# Fitting a helical minibinder to a hydrophobic sheet on a NUDIX hydrolase

An exposed β-sheet poses an awkward chemical problem: its nonpolar side chains must be covered without depriving the neighbouring backbone of hydrogen bonds. Here the sheet belonged to a NUDIX hydrolase from Actinomycetes, and the binder was a three-helix protein of 74 residues. All structures and outcomes below were computed predictions, untested by experiment.

Target sequence: MWERSSGRVRGDVPPISRRHRPGDREPSDLASNFAGAAHFTDQDGNPLVLRSAQKAEAWQLPGGNVDHGDSTPFAAAVRECREETGIVYTGAPSLLLTHFLGPDAGWPCAKVGFVFDGGVLTAGDLDRIVLDPAEHSGWLVQPLHEWRTTMSSRLYARVAALAEARSTSRAALLTEPGVPM

Starting binder: MEEDLKQFKEYLEESPKEGAKFFLKSMKEVYEHNPDETFEKIIEAAIEVFKDSEIDEEAEKLIEEIEELIKENR

Modelled complex:
């Protein structure tokens, strides 16, 4: 019996996998190496970050890989943010960060991520966050200096760059090594 | 910034080019809403790589459109 994928609000929402693999053309399909994500803060500029349900102590920005149904990385960011948090991003694309993650043992090509300015969330917006518990176990909003010791150094570098990019109105570029040498 | 641009170009040079059209279309859309100097450098670096690559006619047209858009915004 198949189940409808929406309309249920009950503390713990049953997980529904929306991930699509790009199929078997992974290295030859540059589009499948893109990701879109969003930078949200509270009214004091404190970043919103999600806690992975699958890997202990791992944190992630709202977002994910471009899926073949997404026309752009921004479309992927909008879709993933809605799926992961319930937040509906209605603004125009406003790019804060482009990052390139080098190849690693799990993926032989570089990955390109675009992080867009999702804006400022009110306390009411935060109260309305609905997570997919198969993907994320929680969310947290706290100052950057707390994030420096909470998340990985790689993610912290991205989040610090996002804060600076918003403050200066200048998009940032980061190139990151992949799996440890 | 210059070191990151160099590394970005190296990654693109080493990547398959079948998705160049999707990449260029995505960059054009982002630039249309974010015409800033930093992103221009990123786009120009990608265009340099793709111009030296075998890309299809649609990708070549996208490059021309992006270059004109950058010229208009300067």
């Amino acid at each position: 019996m198949w189940e409808r994928s929406s309309g249920r609000v009950r503390g713990d929402v049953p997980p529904i996998s929306r991930r699509h693999r790009p199929g078997d053309r992974e290295p030859s399909d540059l589009a499948s190496n893109f990701a879109g994500a969003a930078h949200f803060t509270d009214q004091d500029g404190n970043p919103l970050v999600l806690r992975s349900a699958q890997k202990a102590e791992a944190w992630q920005l709202p977002g994910g890989n471009v899926d073949h149904g997404d026309s752009t990385p921004f479309a992927a960011a909008v879709r993933e943010c809605r799926e992961e948090t319930g937040i509906v991003y209605t603004g125009a694309p406003s790019l804060l960060l482009t990052h390139f993650l080098g190849p690693d043992a799990g993926w032989p090509c570089a990955k390109v991520g675009f992080v867009f300015d999702g804006g400022v969330l009110t306390a009411g917006d935060l109260d309305r966050i609905v997570l997919d518990p198969a993907e994320h176990s929680g969310w947290l909003v706290q100052p950057l200096h707390e994030w420096r010791t909470t998340m990985s150094s790689r993610l912290y570098a991205r989040v610090a760059a996002l804060a600076e990019a918003r403050s200066t109105s200048r998009a940032a570029l980061l190139t990151e090594p992949g799996v440890p040498m | 910034m210059e070191e990151d641009l160099k590394q970005f170009k190296e990654y693109l040079e080493e990547s398959p080019k079948e998705g160049a059209k999707f990449f260029l279309k995505s960059m054009k859309e982002v630039y249309e809403h974010n015409p800033d100097e930093t992103f221009e450098k990123i786009i120009e670096a990608a265009i340099e790589v793709f111009k030296d690559s075998e890309i299809d006619e649609e990708a070549e047209k996208l490059i021309e459109e992006i270059e004109e858009l950058i010229k208009e915004n300067r």

Each variant was made from, and compared with, the best design so far, called the parent. Mutations always refer to the binder.

## Helix 1 and the connecting loops

The binder was first altered by F8L, at a helix 1 phenylalanine that rested on target F100. Its predicted grip stayed about as it was, and the parent was retained. Leucine still reached F100, while binder F23 traded target L30 for F100 and V112. An aromatic ring therefore seemed dispensable at position 8.

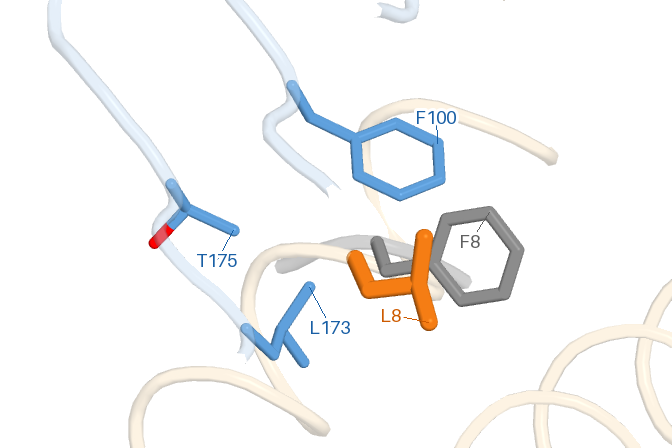
F8L beside target F100, L173 and T175, with the old side chain gray, the new one orange and target residues blue. Dashes in these pictures mark polar contacts in a single prediction; the discussion ignores those that don't recur across predictions.

G19N/T38V changed a helix 2 glycine that grazed target L30 and A31, and a helix 3 threonine hydrogen-bonded to the backbone of target A171. Predicted binding was reduced. The variant could not be placed reliably on the target; crowding by asparagine and loss of the threonine hydroxyl were both plausible causes.

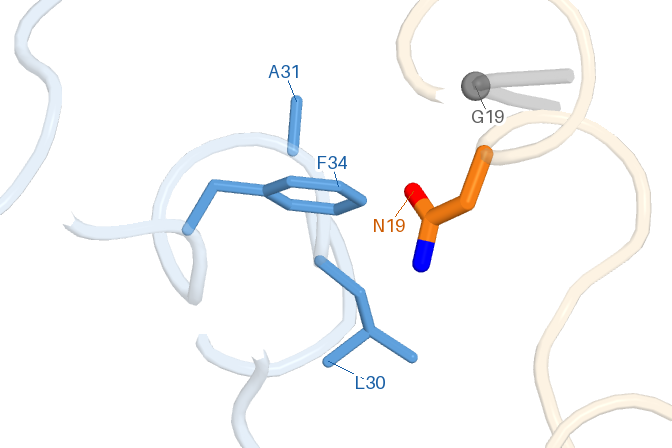
G19N with target L30, A31 and F34.

In S15F/N34S, the serine being replaced had only brushed target L30, whereas the asparagine had hydrogen-bonded to the backbone of target P93 and L95. The result was a tighter predicted binder, which became the parent. F15 lay against target N33, F34, A110 and V112, while S34 gave up the hydrogen bonds. Burial of the new ring probably outweighed that loss, although neither mutation was tried alone.

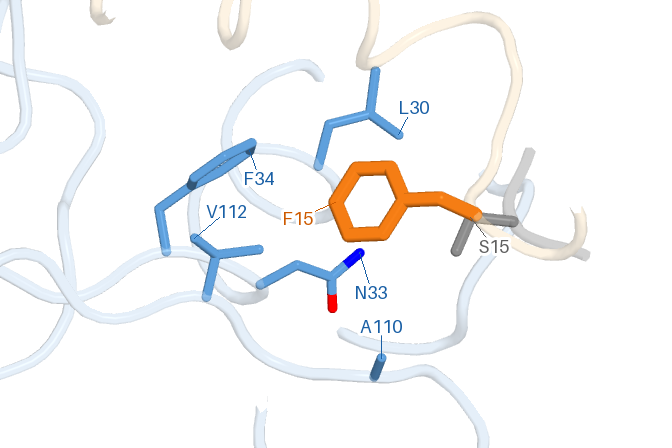
S15F among target L30, N33, F34, A110 and V112.

## The face of the sheet

F8Y/E18M/D36P/I42Y touched all three helices. Binder F8 had contacted target F100 and L173, E18 target L30, and I42 target L173; D36 had met target R170 and bonded to the A171 backbone. The modelled grip loosened. Both tyrosines kept their predecessors' partners, but M18 and P36 made no lasting contact, and binder D4 and L5 came off L173. The cost could not be assigned to one mutation.

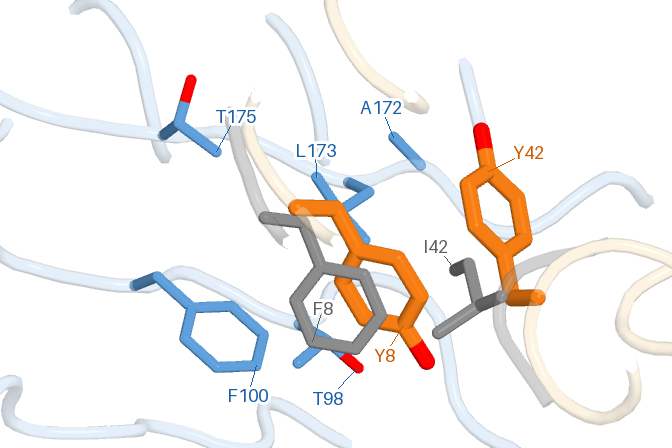
F8Y and I42Y near target T98, F100, A172, L173 and T175.

F23L/H33M replaced two helix 2 residues, the first lying on target F34, F100 and V112, the second on target A92 and P93. Computed binding was essentially unchanged, so the parent stayed. L23 touched target F34 and F114, and M33 kept P93, suggesting that one set of nonpolar contacts had substituted for another.

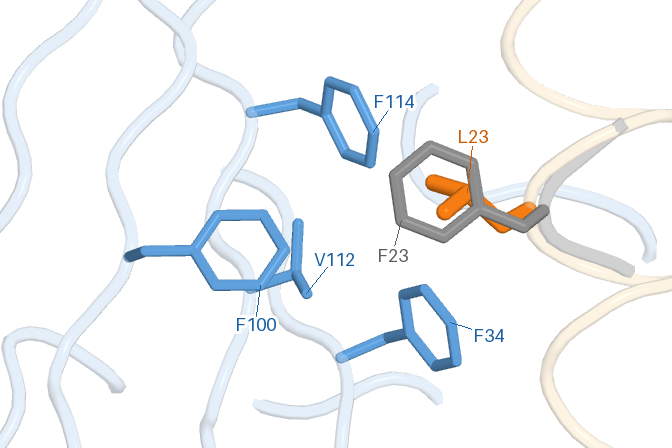
F23L with target F34, F100, V112 and F114.

L5V shortened a helix 1 leucine that leaned on target L173, giving a looser predicted binder than the parent. Valine scarcely reached L173. Its shorter reach was the likely cause, perhaps compounded by the lower helix propensity of a β-branched residue.

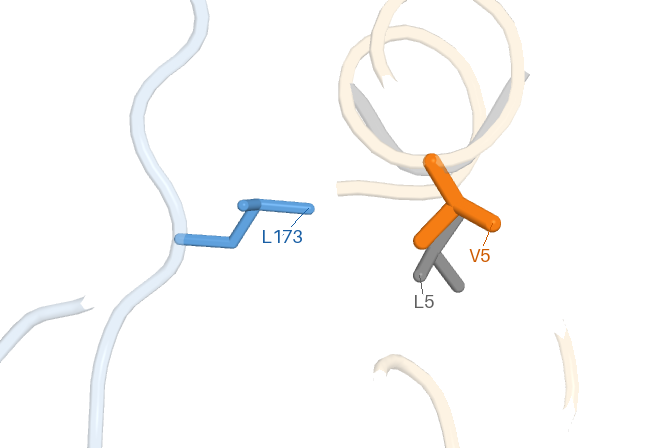
L5V beside target L173.

Next came L5Y/F15L/F22M/F23P. Binder L5 had touched target L173, and all three phenylalanines had gathered around target F34, with F22 also covering target V66, T72 and P73. The predicted grip loosened greatly, and no dependable bound arrangement emerged. Proline may have disrupted helix 2, though removing three rings could also have sufficed.

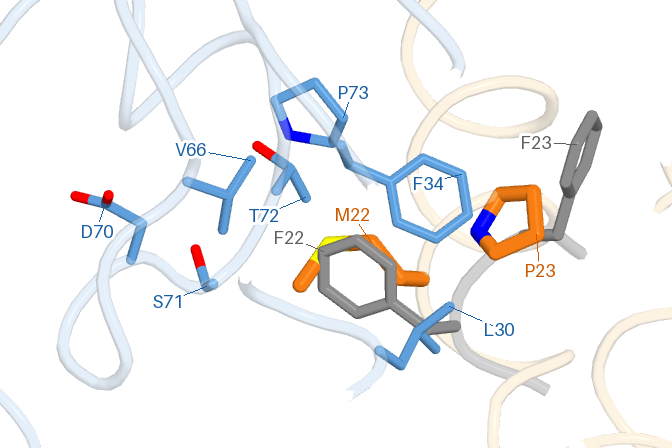
F22M and F23P with target residues including F34, V66, T72 and P73.

F15H/E29G changed the ring lying on target F34, A110 and V112, along with a helix 2 glutamate hydrogen-bonded to target T72. Binding was predicted to fall. With the complex poorly defined, the reasons remained conjecture: histidine is rather polar for that patch, and glycine removes the bonding side chain while making a helix less stable.

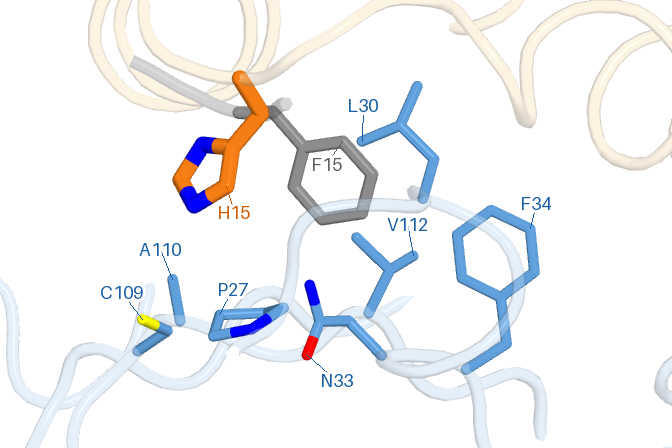
F15H with target residues including N33, F34, A110 and V112.

In Q7K/Y11H/E14G/F23I, binder Q7 had touched target T175, Y11 had covered target F100, G102 and A110, and F23 had met target F34, F100 and V112; E14 had no consistent partner. This was a looser binder than the parent in the model. K7 kept T175 and H11 exchanged A110 for target P103, but I23 retained only F34, and binder L12 left F100. Thinner coverage of F100 may have contributed, as may glycine in helix 1.

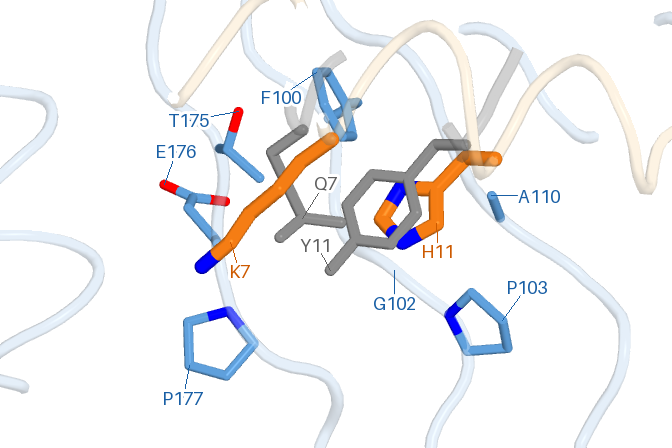
Y11H and Q7K near target F100, G102, P103, A110 and T175.

## The rim and the centre of the site

The binder was then altered by D36W, in the loop before helix 3, where aspartate had contacted target R170 and bonded to the A171 backbone. Its expected grip weakened sharply. No trustworthy placement was found, perhaps because a bulky indole could not fit a turn lying so close to the target backbone.

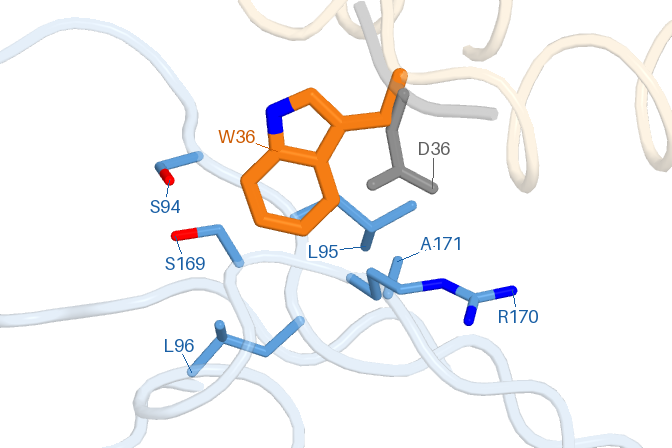
D36W near target S94, L95, R170 and A171.

H33W/S34H enlarged a histidine resting on target A92 and P93 and a serine that skimmed target P93 through L95. Predicted binding declined. W33 kept both partners and H34 reached target S94, while distant binder L12 lost target F100. The local contacts did not explain the decline.

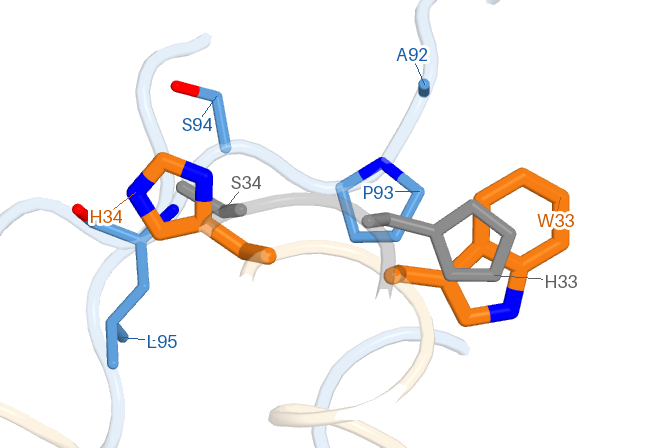
S34H and H33W along target A92, P93, S94 and L95.

L12Q put an amide in place of a helix 1 leucine that touched target F100. The variant was modelled as a far looser binder than the parent, without a well-defined position on the target. Glutamine probably carried unsatisfied polar groups into a hydrophobic environment, disturbing the interface or the binder's own core.

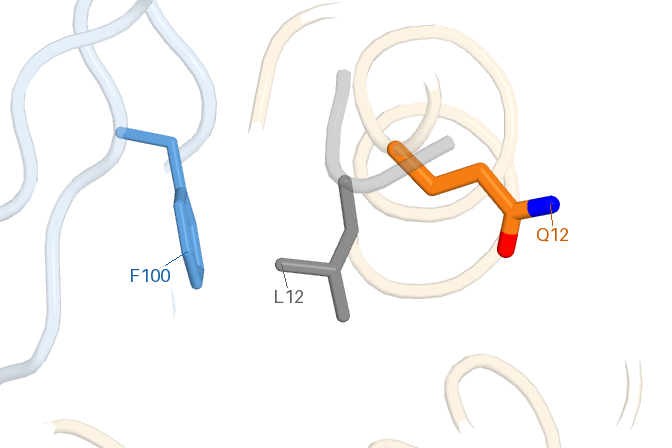
L12Q beside target F100.

M27L/V30I/H33A/F39M reworked helices 2 and 3. Binder M27 had lacked a stable contact, V30 had touched target L95 and F116, H33 target A92 and P93, and F39 target L95. The predicted grip tightened greatly, and all four mutations passed into the new parent. L27, I30 and the unchanged binder S26 now reached target F114, while A33 kept P93 and M39 kept L95. Better coverage of F114 was the likely gain, but the credit belonged to the set.

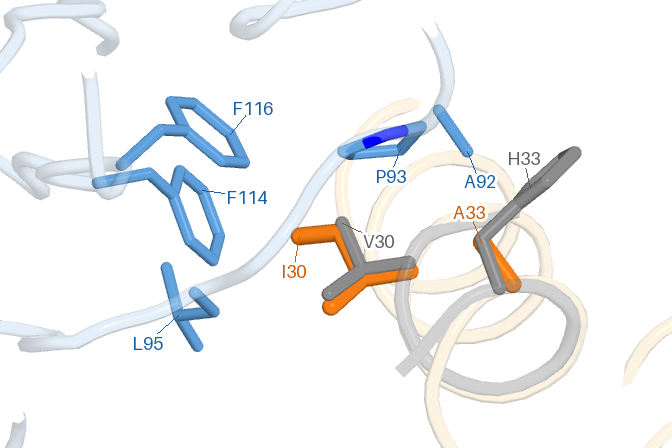
V30I and H33A with target A92, P93, L95, F114 and F116.

## Around target F34 and F100

F15L/D36T replaced a ring spanning target N33, F34, F100, A110 and V112, and the aspartate bonded to the backbone of target A171. Computed binding fell steeply. L15 held only F34, and T36 hardly reached A171. Lost nonpolar coverage and the missing hydrogen bond could each have mattered.

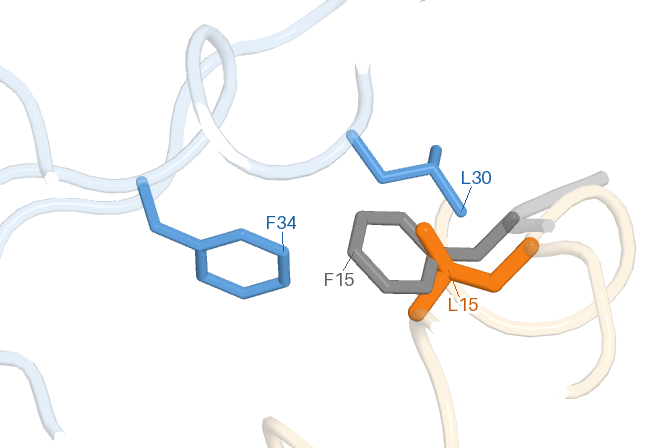
F15L with target L30 and F34, the old binder superimposed on the new pose.

F8M exchanged the ring lying against target F100 and L173 for a flexible thioether. The result was a tighter predicted binder and was carried forward. Methionine kept both partners; binder D36 regained packing against target A171, while F15 lost target N33 and F100. These shifts offered no clear explanation. Since leucine had been neutral in an earlier parent, methionine's flexibility or the changed surroundings may have mattered more than ring removal itself.

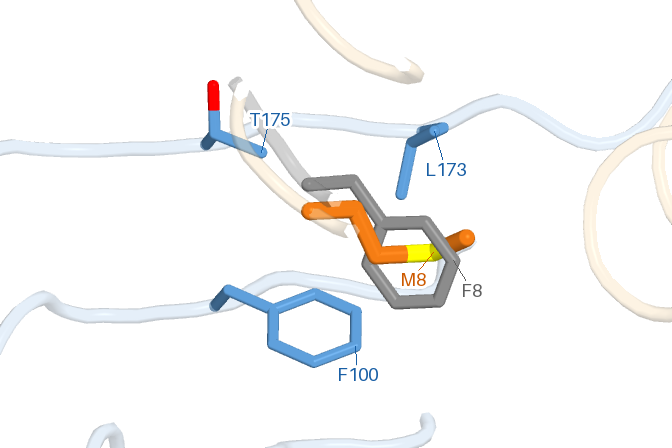
F8M beside target F100, L173 and T175.

D4N/Y11A/L12I/D36F changed three hydrogen-bonding residues: D4 had bonded to target T175, Y11 to the backbone of target E176, and D36 to that of target A171. Y11 had also covered target F100, G102, P103 and A110, and L12 had touched F100. The modelled grip loosened greatly. N4 still bonded to T175 and I12 still met F100, but A11 made little contact, F36 lacked the backbone bond, and binder S26 and L27 left target F114. Losing tyrosine was plausibly costly, though its share was not isolated.

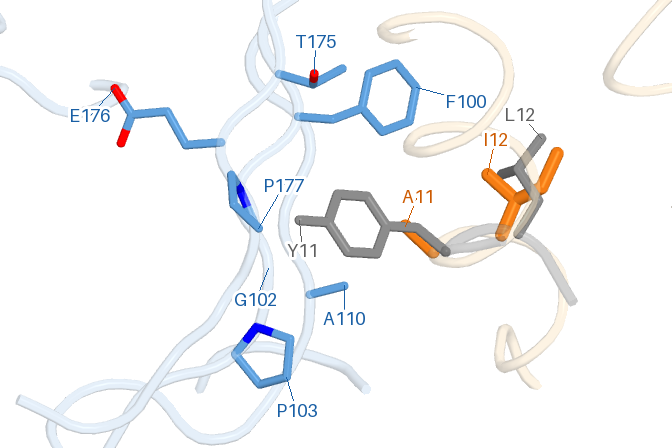
Y11A and L12I near target F100, G102, P103, A110 and E176.

## What this surface asked of a binder

The best design overall was the F8M variant, carrying F8M/S15F/M27L/V30I/H33A/N34S/F39M. It was predicted to bind far better than the start, with a confidently modelled interface.

Final binder: MEEDLKQMKEYLEEFPKEGAKFFLKSLKEIYEASPDETMEKIIEAAIEVFKDSEIDEEAEKLIEEIEELIKENR

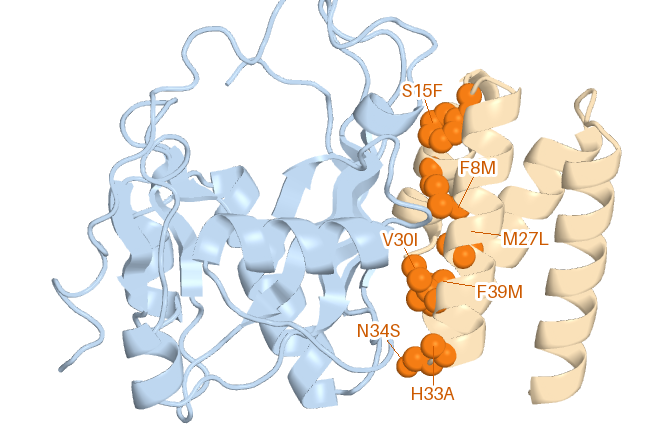
The final complex, with the target pale blue, the binder pale orange and side chains that differ from the start as orange spheres.

The predictions favored continuous nonpolar coverage of the sheet. On the binder, that meant leucine at 5 and 12 against target L173 and F100, methionine at 8 between them, and aromatic rings at 11, 15 and 22 around target F100 and F34. Position 23 accepted phenylalanine or, in one paired change, leucine. Aliphatic L27 and I30 over target F114 were favored together with a small A33 and a flexible M39.

At the rim, the favored design kept hydrogen bonds from binder D4 to target T175, E29 to target T72, and D36 and T38 to the backbone of target A171. Single mutations argued most directly against shortening position 5, making 12 polar or placing a bulky ring at 36. Combined mutations suggested, less firmly, keeping Y11 and F15, avoiding added bulk at 33 and 34, and introducing no proline or glycine into the helices.